Mutations in a nanobody against an actinomycete oxidoreductase

Target, an oxidoreductase from Actinomycetes: MTAVDSHAEPKLRWRVARVVHSKPETGSAQTIGLAVPGWGGHLSGQHIDLKLTAEDGYSAQRSYSLSRPADGERIELTVQRIDDGEVSPYLTGLVAGDEIELRGPIGGWFAWRPDEDVRVLLVGGGSGIVPLMAMLRQRVVVGSADFRLVYSVRSPDDVYYAQELERLERECDWLQIALVYTRVAAPQTIRPAGRVRPADLAPKEWVPADGGHVYVCGPTGFVESVTATLIEQGHQPSAIRTERFGPSNERRNDKS

Starting nanobody, numbered sequentially rather than by an antibody scheme: EVQLVESGGGLVQPGGSLRLSCAASGFTFGNSLMGWFRQAPGQEREFVAAIDAITGGTDYSDSAEGRFTISRDNAKNTVYLQMNSLKPEDTGVYFCARRNHEYGGGDWDVWGQGTQVTVSS

Predicted starting complex, target first:
């Protein structure tokens, strides 16, 4: 019997990161690059916790998915401003040179590993695109899988990474992108505005017969609806990995 | 049907030890923190400890640091809290919880029923 308290689980340690850039992604979202001394890397799909501490000692913590593979000690996230939020209004106002506290990487079930799949289906709703973009960006550098991205957003003005996604689809024959506009369709789109439909998710040749993973990320209702549809189309539950925002209410920390 | 079921609570004297278990079903550990909270009568629920099931990273409240150890067994889909050097102020109902990753948030979205820990002479 060896009940030793020092059993070697590492601690999630808060460390100071410095903003190296911040740029508008949409009218309400910012993509923020951070320098994190001592960062040892992460898997595409992992996330971090950020902590803000007020002068009176009150602190708030929020989780954010990483939007790209690590670049040395540099990481990136994309933050959607929530006007009533405790953290996102401050984060979207940061400028180069500002400092914040973070810890991570956290997670790893919802992570793409380049040598595991022949095909990868990514399904993102709203800001759920962020960890999927990290997977896409990793595939640009390494791996051989074919990718299909189904990206559901309200309108063209809400698309994250729009120029990069257009360029990647043009340049990469391994990538298909289906933008699904739920409220306002783009002018050149023949698909009418509406929620994701079975035909959006798995054109007949994309229903995996031999495996491959599906990554679904977005608000809870989106994830649940998409997952049910994928299962009805023949995807194995064990091949579907999900990341949820919780209930449809974006203000889950609200004490109402 | 995601569920968390705690066990291992009981009555113990000051200075004693207990080991709580939290069996999870309906989901696989992986993209979330798992945690322990406690609630004394008439007080708000308070954070005790958390662990990331994949990376092994841990976090502790000030009152738990040095006395309590959170751990996991991913094969059994189970999280543990080893509590040593127990004090009367550790008395309360201990809850296991899962933190859902939420973009721009963070919420403990699945809770167990709780297990009673009573530290008294």
């Amino acid at each position: 019997m060896t009940a030793v308290d020092s059993h070697a689980e590492p601690k999630l340690r808060w460390r100071v990161a410095r903003v190296v850039h911040s740029k508008p992604e949409t009218g309400s979202a910012q993509t923020i690059g951070l320098a994190v001394p001592g960062w040892g890397g992460h898997l595409s799909g992992q996330h971090i916790d950020l902590k803000l501490t007020a002068e009176d000692g009150y602190s708030a913590q929020r989780s954010y998915s990483l939007s790209r593979p690590a670049d040395g000690e540099r990481i990136e996230l994309t933050v959607q401003r929530i006007d009533d939020g405790e953290v996102s209004p401050y984060l979207t106002g940061l400028v180069a040179g500002d400092e914040i506290e973070l810890r991570g990487p956290i997670g790893g079930w919802f992570a793409w590993r380049p040598d595991e799949d022949v095909r990868v289906l990514l399904v993102g709703g709203g800001s759920g695109i962020v960890p999927l973009m990290a997977m896409l960006r990793q595939r640009v550098v390494v791996g051989s899988a074919d990718f299909r991205l189904v990206y559901s957003v309200r309108s063209p003005d809400d698309v994250y990474y729009a120029q990069e996604l257009e360029r990647l689809e043009r340049e990469c024959d391994w990538l298909q992108i289906a933008l699904v506009y739920t409220r306002v369709a783009a002018p050149q789109t023949i698909r009418p505005a509406g929620r994701v439909r079975p035909a959006d998710l798995a054109p007949k040749e994309w229903v995996p017969a031999d495996g491959g993973h599906v990554y679904v990320c977005g608000p809870t209702g989106f994830v649940e609806s998409v997952t049910a549809t994928l299962i009805e189309q023949g995807h194995q539950p064990s091949a579907i990995r999900t990341e949820r925002f919780g209930p449809s209410n974006e203000r889950r920390n609200d004490k109402s | 049907e995601v569920q968390l079921v705690e066990s291992g609570g009981g009555l113990v004297q000051p200075g004693g030890s207990l080991r709580l278990s939290c069996a999870a079903s309906g989901f696989t550990f992986g993209n979330s923190l798992m945690g322990w909270f406690r609630q004394a009568p008439g007080q708000e629920r308070e954070f005790v400890a958390a662990i990331d099931a994949i990376t092994g990273g841990t976090d502790y409240s000030d009152s738990a640091e040095g006395r309590f150890t959170i751990s996991r067994d991913n094969a059994k889909n189970t999280v543990y809290l080893q509590m040593n050097s127990l004090k009367p102020e550790d008395t309360g109902v201990y809850f296991c919880a899962r933190r859902n990753h939420e973009y721009g948030g963070g919420d403990w979205d699945v809770w167990g029923q709780g297990t009673q820990v009573t530290v008294s002479s």

All structures and binding effects described here were predicted by computer, not measured.

1. Mutation p.Gly57Val replaced a glycine in the binder's CDR2 loop that grazed target Pro10 and Leu12. With valine introduced, predicted affinity fell sharply, and the starting design remained the parent. No reliable binding pose emerged, so contacts could not explain the loss.

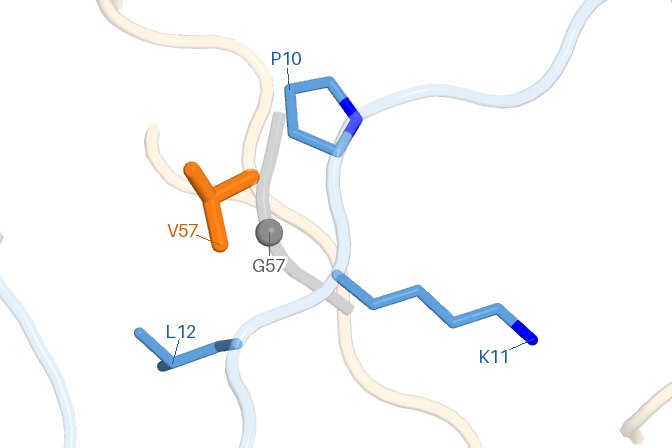
Mutation p.Gly57Val, with the old residue in gray, the new in orange, and target Pro10, Lys11 and Leu12 in blue. Throughout, dashed lines are the polar contacts of just the one model drawn; only those that persist from model to model count as bonds in the text.

2. In p.Asp52Ile + p.Arg99Tyr, the old CDR2 aspartate had rested against target Ile106 and hydrogen-bonded to the Gly107 backbone, while the CDR3 arginine had formed a salt bridge with target Asp49. Relative to the parent, predicted binding deteriorated greatly. The complex could not be modelled with confidence, and losing either polar interaction may have been responsible.

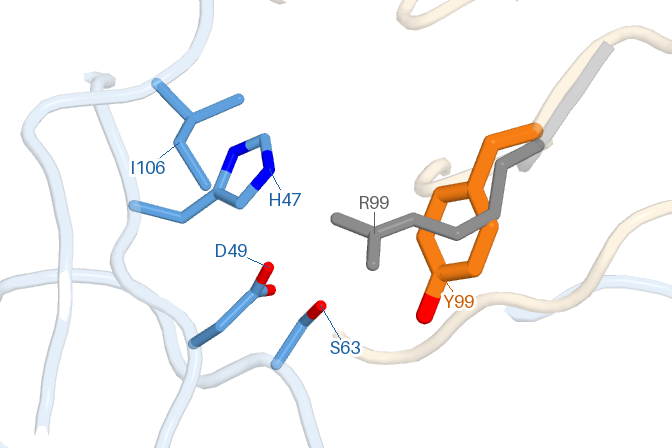
Mutation p.Arg99Tyr overlaid on the parent's pose, with target His47, Asp49, Ser63 and Ile106.

3. Mutation p.Gly104Asn changed a CDR3 glycine whose backbone hydrogen-bonded to target Arg62 and Ser63. Once it was made, the binder was predicted to hold the target about as before, and the parent was kept. The Arg62 bond survived, but binder residues 104 and 105 both lost their backbone bonds to target Ser63, at no evident cost.

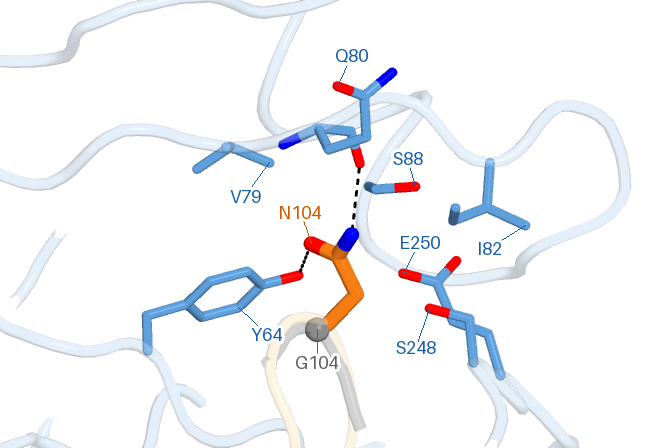
Mutation p.Gly104Asn with target Tyr64, Val79, Gln80 and Ile82.

4. Mutation p.Gly104Leu put a hydrophobic side chain on the same glycine beside target Arg62 and Ser63. It amounted to a large downgrade in predicted binding. No dependable pose was found. Since asparagine had been tolerated, the trouble was perhaps leucine's nonpolar bulk rather than a strict need for glycine.

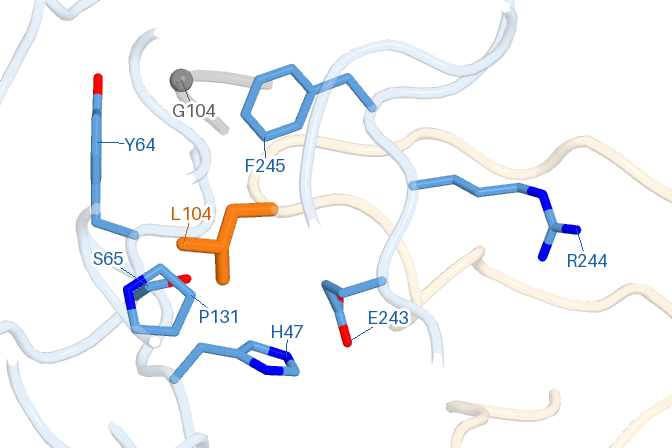
Mutation p.Gly104Leu overlaid on the parent's pose, with target His47, Tyr64, Ser65 and Phe245.

5. Mutation p.Ile54Ala shortened a CDR2 side chain that lay against target Gly107 and Gly108. Carrying it, the design was probably a stronger binder by prediction, and it became the parent. Alanine kept only the Gly107 contact. A glycine-rich target loop offers mostly backbone, which a small side chain may approach more comfortably.

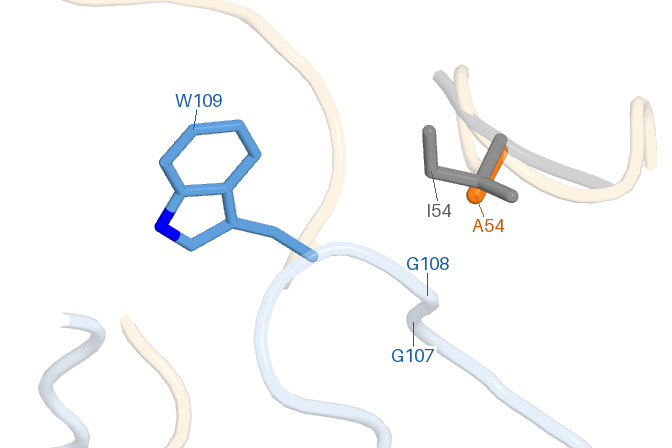
Mutation p.Ile54Ala with target Gly107, Gly108 and Trp109.

6. The pair p.Leu33Asp + p.Gly106His replaced a CDR1 leucine touching target Leu12 and Ile106, and a CDR3 glycine with no lasting contact. Modelling suggested that the binder lost much of its affinity. It had no convincing placement. A charge beside two hydrophobic target residues could be costly, although the histidine may also have contributed.

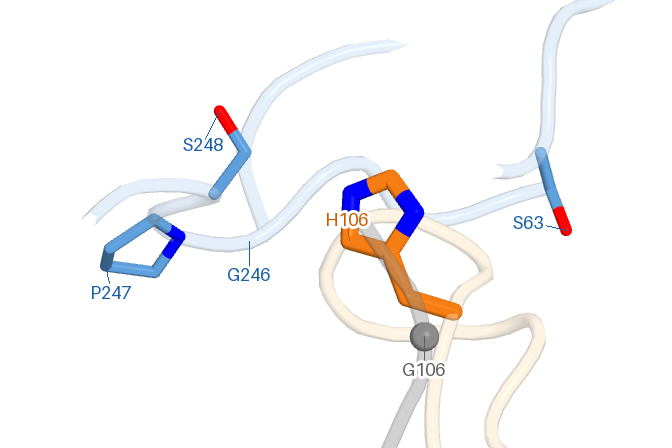
Mutation p.Gly106His overlaid on the parent's pose, with target Ser63, Gly246, Pro247 and Ser248.

7. In p.Asp52Met + p.Thr58Tyr, CDR2 gave up the aspartate that met target Ile106 and Gly107, and a threonine whose backbone paired with that of target Leu12. With both introduced, computed affinity dropped steeply. The pose was uncertain. Methionine could not be expected to replace aspartate's hydrogen bond, and tyrosine added bulk, but their effects were not separated.

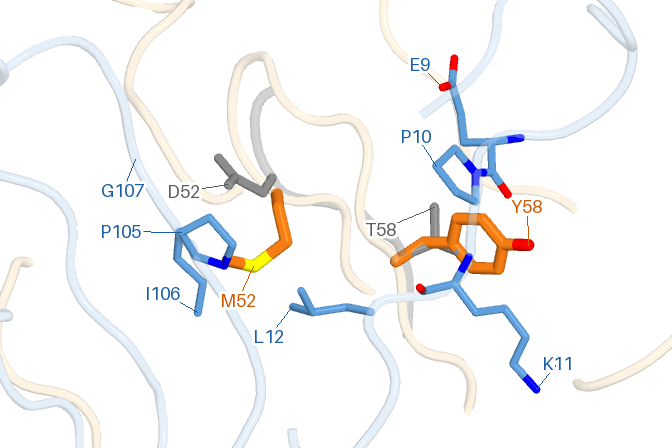
Mutations p.Asp52Met + p.Thr58Tyr overlaid on the parent's pose, with target Glu9 to Leu12 and Pro105 to Gly107.

8. Mutation p.Arg99Asn removed the CDR3 charge that paired with target Asp49 and lay near target Arg103. Against the parent, predicted binding worsened severely. No trustworthy complex resulted. This single change suggested that the salt bridge was worth more than any relief from repulsion between the two arginines.

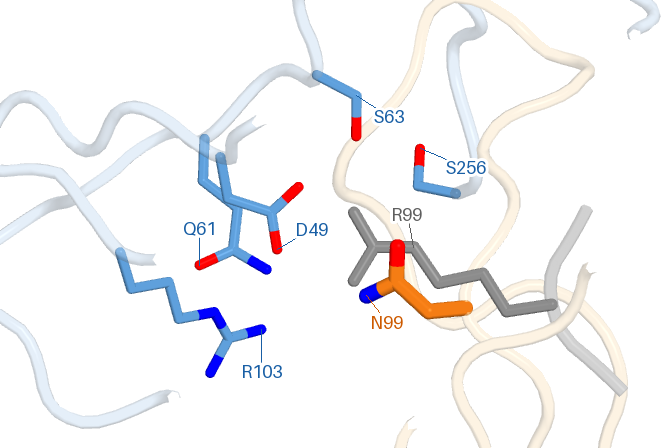
Mutation p.Arg99Asn with target Asp49, Gln61, Ser63 and Arg103.

9. Mutation p.Gly106Tyr added a ring at a CDR3 position with no steady partner. With tyrosine in place, the modelled binder bound much as before, so the parent stayed. The ring found no steady partner either, which may explain the indifference, although binder His101 gained packing against target Tyr64 and a hydrogen bond to Ser65.

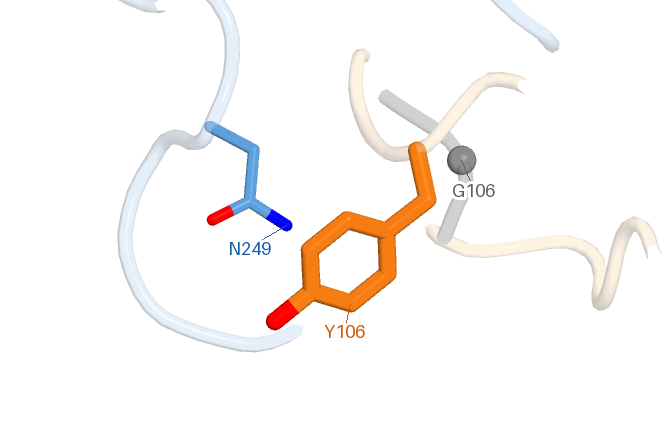
Mutation p.Gly106Tyr with target Asn249.

10. The pair p.Asp52Met + p.Tyr103Val replaced the CDR2 aspartate bonded to target Gly107, and a CDR3 tyrosine that leaned on target Tyr64 and Phe245 and hydrogen-bonded to the Thr78 backbone. It was a major predicted downgrade. No clear pose emerged. Both mutations removed a hydrogen-bonding side chain, so either could have mattered.

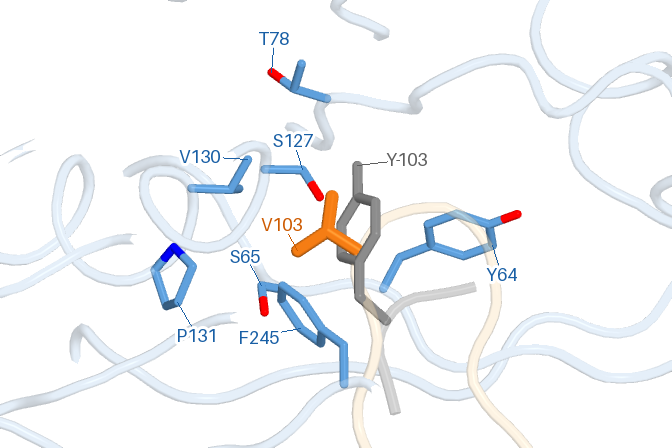
Mutation p.Tyr103Val with target Tyr64, Ser65, Thr78 and Phe245.

11. In p.Gly56Tyr + p.Trp108Tyr, the CDR2 glycine had brushed target Pro10, and the CDR3 tryptophan had made no persistent contact. Carrying both, the design was expected to bind more weakly than the parent and was set aside. Binder Tyr56 only skimmed target Glu9 and Pro10, while binder Tyr103 gained contacts with target Val79 and Gln80. These contacts did not explain the decline.

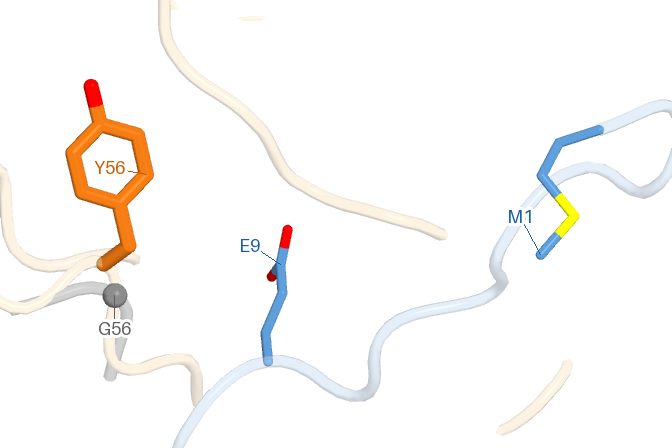
Mutation p.Gly56Tyr with target Met1 and Glu9.

12. Mutation p.Gly57Leu returned to the CDR2 glycine that lightly touched target Pro10 and Leu12. Modelling suggested that the binder retained its affinity, and the parent was unchanged. Leucine packed against target Pro10, Lys11 and Leu12 without clear benefit. Size alone therefore seemed unlikely to explain the valine result. Valine's branching next to the backbone might, though the parents differed.

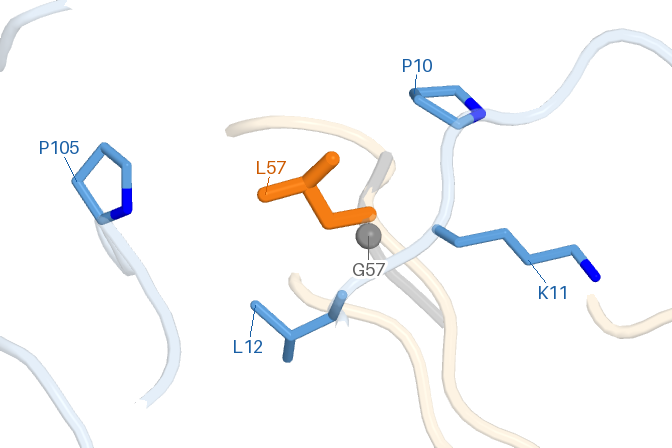
Mutation p.Gly57Leu with target Pro10, Lys11, Leu12 and Pro105.

13. Mutation p.Gly106Ser gave a small polar side chain to the CDR3 glycine that lacked a steady contact. With serine introduced, predicted affinity rose, and this design became the parent. Serine hydrogen-bonded to the backbone of target Gln61, and the backbone of binder Phe29 gained a bond to target Trp109. The short hydroxyl apparently reached a partner that tyrosine's had missed.

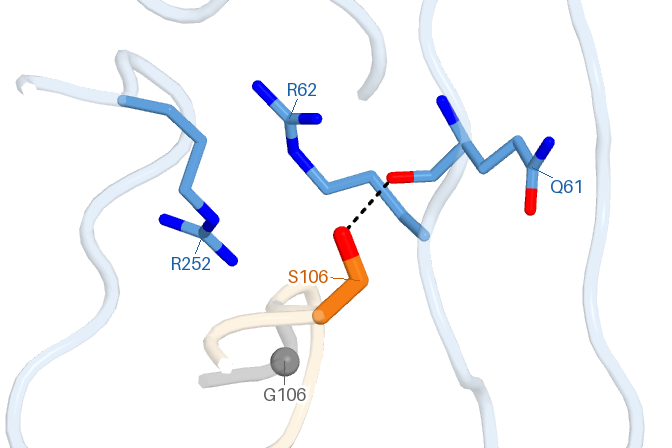
Mutation p.Gly106Ser with target Gln61, Arg62 and Arg252.

14. In p.Thr28Ile + p.Tyr103Gln, the CDR1 threonine had touched target Trp109. The CDR3 tyrosine had sat among target Tyr64, Thr78, Val79, Gln80, Ser127 and Phe245, bonding to the Thr78 and Val79 backbones. Predicted binding improved greatly over the parent, and both mutations were carried forward. Binder Gln103 still packed against target Tyr64 and Phe245 and hydrogen-bonded to the Ser65 and Thr78 backbones. Binder His101 and Glu102 gained bonds to target Ser63, and the histidine also met Tyr64. In CDR1, Ile28 made no steady contact and the Phe29 bond disappeared. Flexible glutamine may have let CDR3 settle better, but neither mutation was tested alone.

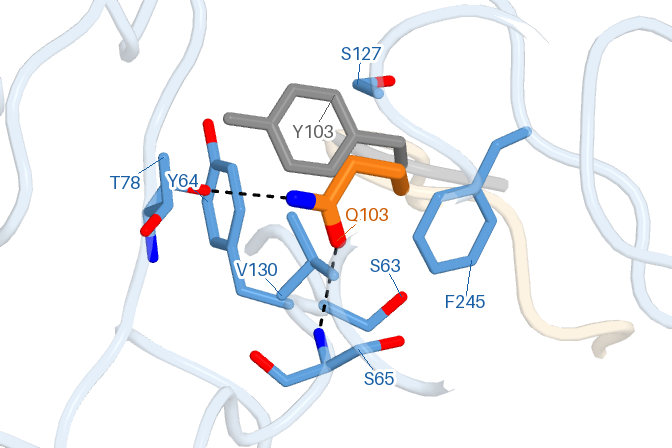
Mutation p.Tyr103Gln with target Ser63, Tyr64, Ser65, Thr78 and Phe245.

15. The pair p.Asp52Lys + p.Gln103Ile reversed the CDR2 charge beside target Ile106 and Gly107, and removed the CDR3 amide bonded to target Ser65 and Thr78. Once both were made, the binder was predicted to bind far more loosely. It could not be placed reliably. Disrupting the hydrogen bonds to target backbone at either site was a plausible cause.

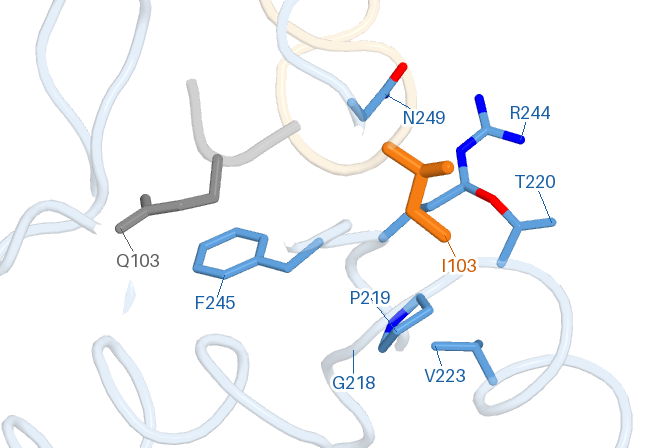
Mutation p.Gln103Ile overlaid on the parent's pose, with target Pro219, Thr220, Arg244 and Phe245.

16. Mutation p.Asp107Phe replaced a CDR3 aspartate with no consistent target contact. It was neutral for predicted binding and was not kept. Phenylalanine only grazed target Gly246, suggesting a position at the edge of the interface. Binder Gln103 gained packing against target Ser65, while binder Glu102 lost its bond to target Ser63.

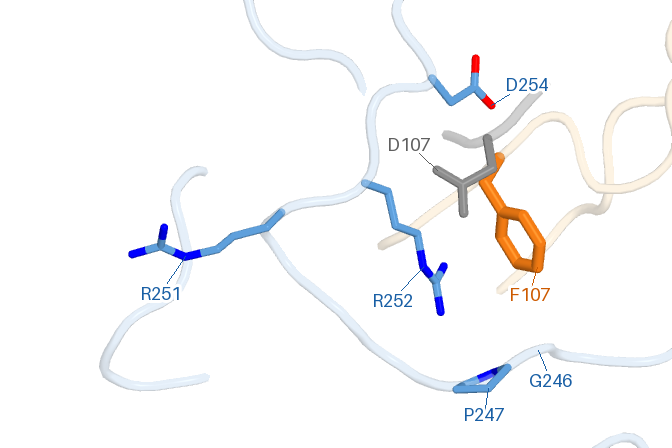
Mutation p.Asp107Phe with target Gly246, Pro247, Arg251 and Arg252.

17. In p.Thr58Arg + p.Gln103Val, the CDR2 threonine had touched target Glu9 and bonded to the Pro10 and Leu12 backbones, and the CDR3 glutamine had bonded to target Ser65 and Thr78. Carrying both, the design was predicted to be a much weaker binder than the parent. Arginine kept the backbone pairing and added a salt bridge to Glu9, but lost threonine's side-chain bond to Pro10. Valine still touched target Tyr64 and Phe245 but made no hydrogen bonds, and binder His101 and Glu102 lost theirs to target Ser63. The lost bonds probably outweighed the new salt bridge, though each mutation's share was unknown.

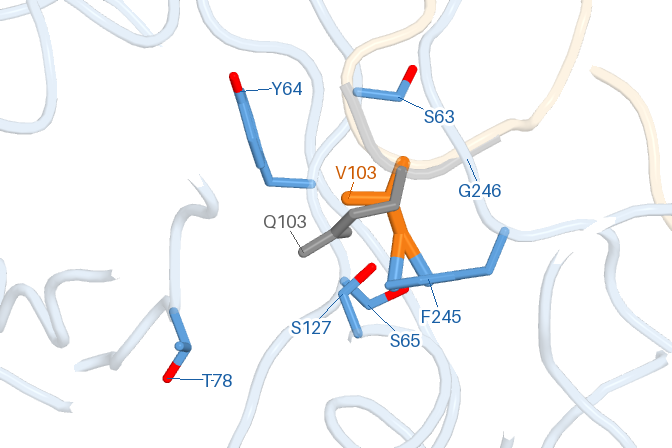
Mutation p.Gln103Val with target Ser63, Tyr64, Ser65, Thr78 and Phe245.

Design 14 was the best overall. It carried p.Thr28Ile + p.Ile54Ala + p.Tyr103Gln + p.Gly106Ser, had a confidently modelled interface, and was predicted to bind far better than the start.

Its sequence: EVQLVESGGGLVQPGGSLRLSCAASGFIFGNSLMGWFRQAPGQEREFVAAIDAATGGTDYSDSAEGRFTISRDNAKNTVYLQMNSLKPEDTGVYFCARRNHEQGGSDWDVWGQGTQVTVSS

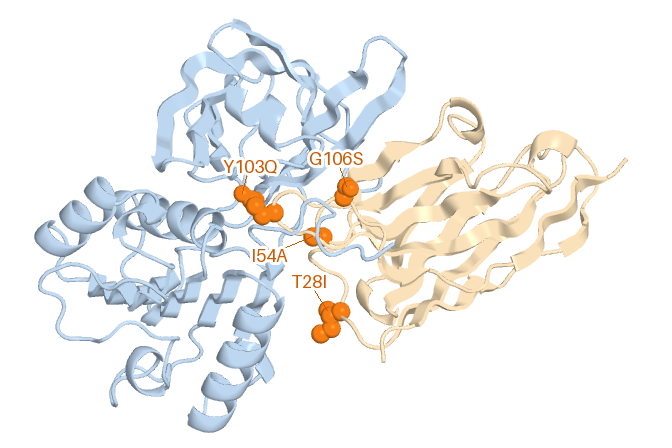
The final complex, with the target in pale blue, the binder in pale orange, and side chains that differ from the start as orange spheres.

The predictions favored a binder that hydrogen-bonded extensively to this target's backbone. In CDR3, that meant glutamine at 103, tested together with isoleucine at 28, and a small hydroxyl at 106. Binder His101, Glu102, Gly104 and Gly105 engaged the target strand from Arg62 to Ser65, and binder Arg99 supplied a positive charge opposite target Asp49. Against the target's Ile106 to Phe110 loop, the favored binder had Gly30, Asn31, a hydrophobic Leu33, a hydrogen-bonding Asp52 and a small Ala54. Binder Thr58 paired with target Pro10 and Leu12, while binder Asp59, Glu65 and Arg72, never varied, formed salt bridges with target Arg103, Lys11 and Glu9, respectively.

The predictions disfavored losing the binder's Arg99, or placing valine at 57 or leucine at 104. Every design that replaced Leu33, Asp52 or Thr58, or put valine or isoleucine at 103, also fared far worse, although those mutations always came in pairs. Leucine at 57, tyrosine at 106 and phenylalanine at 107 were tolerated, but their added bulk brought no predicted gain.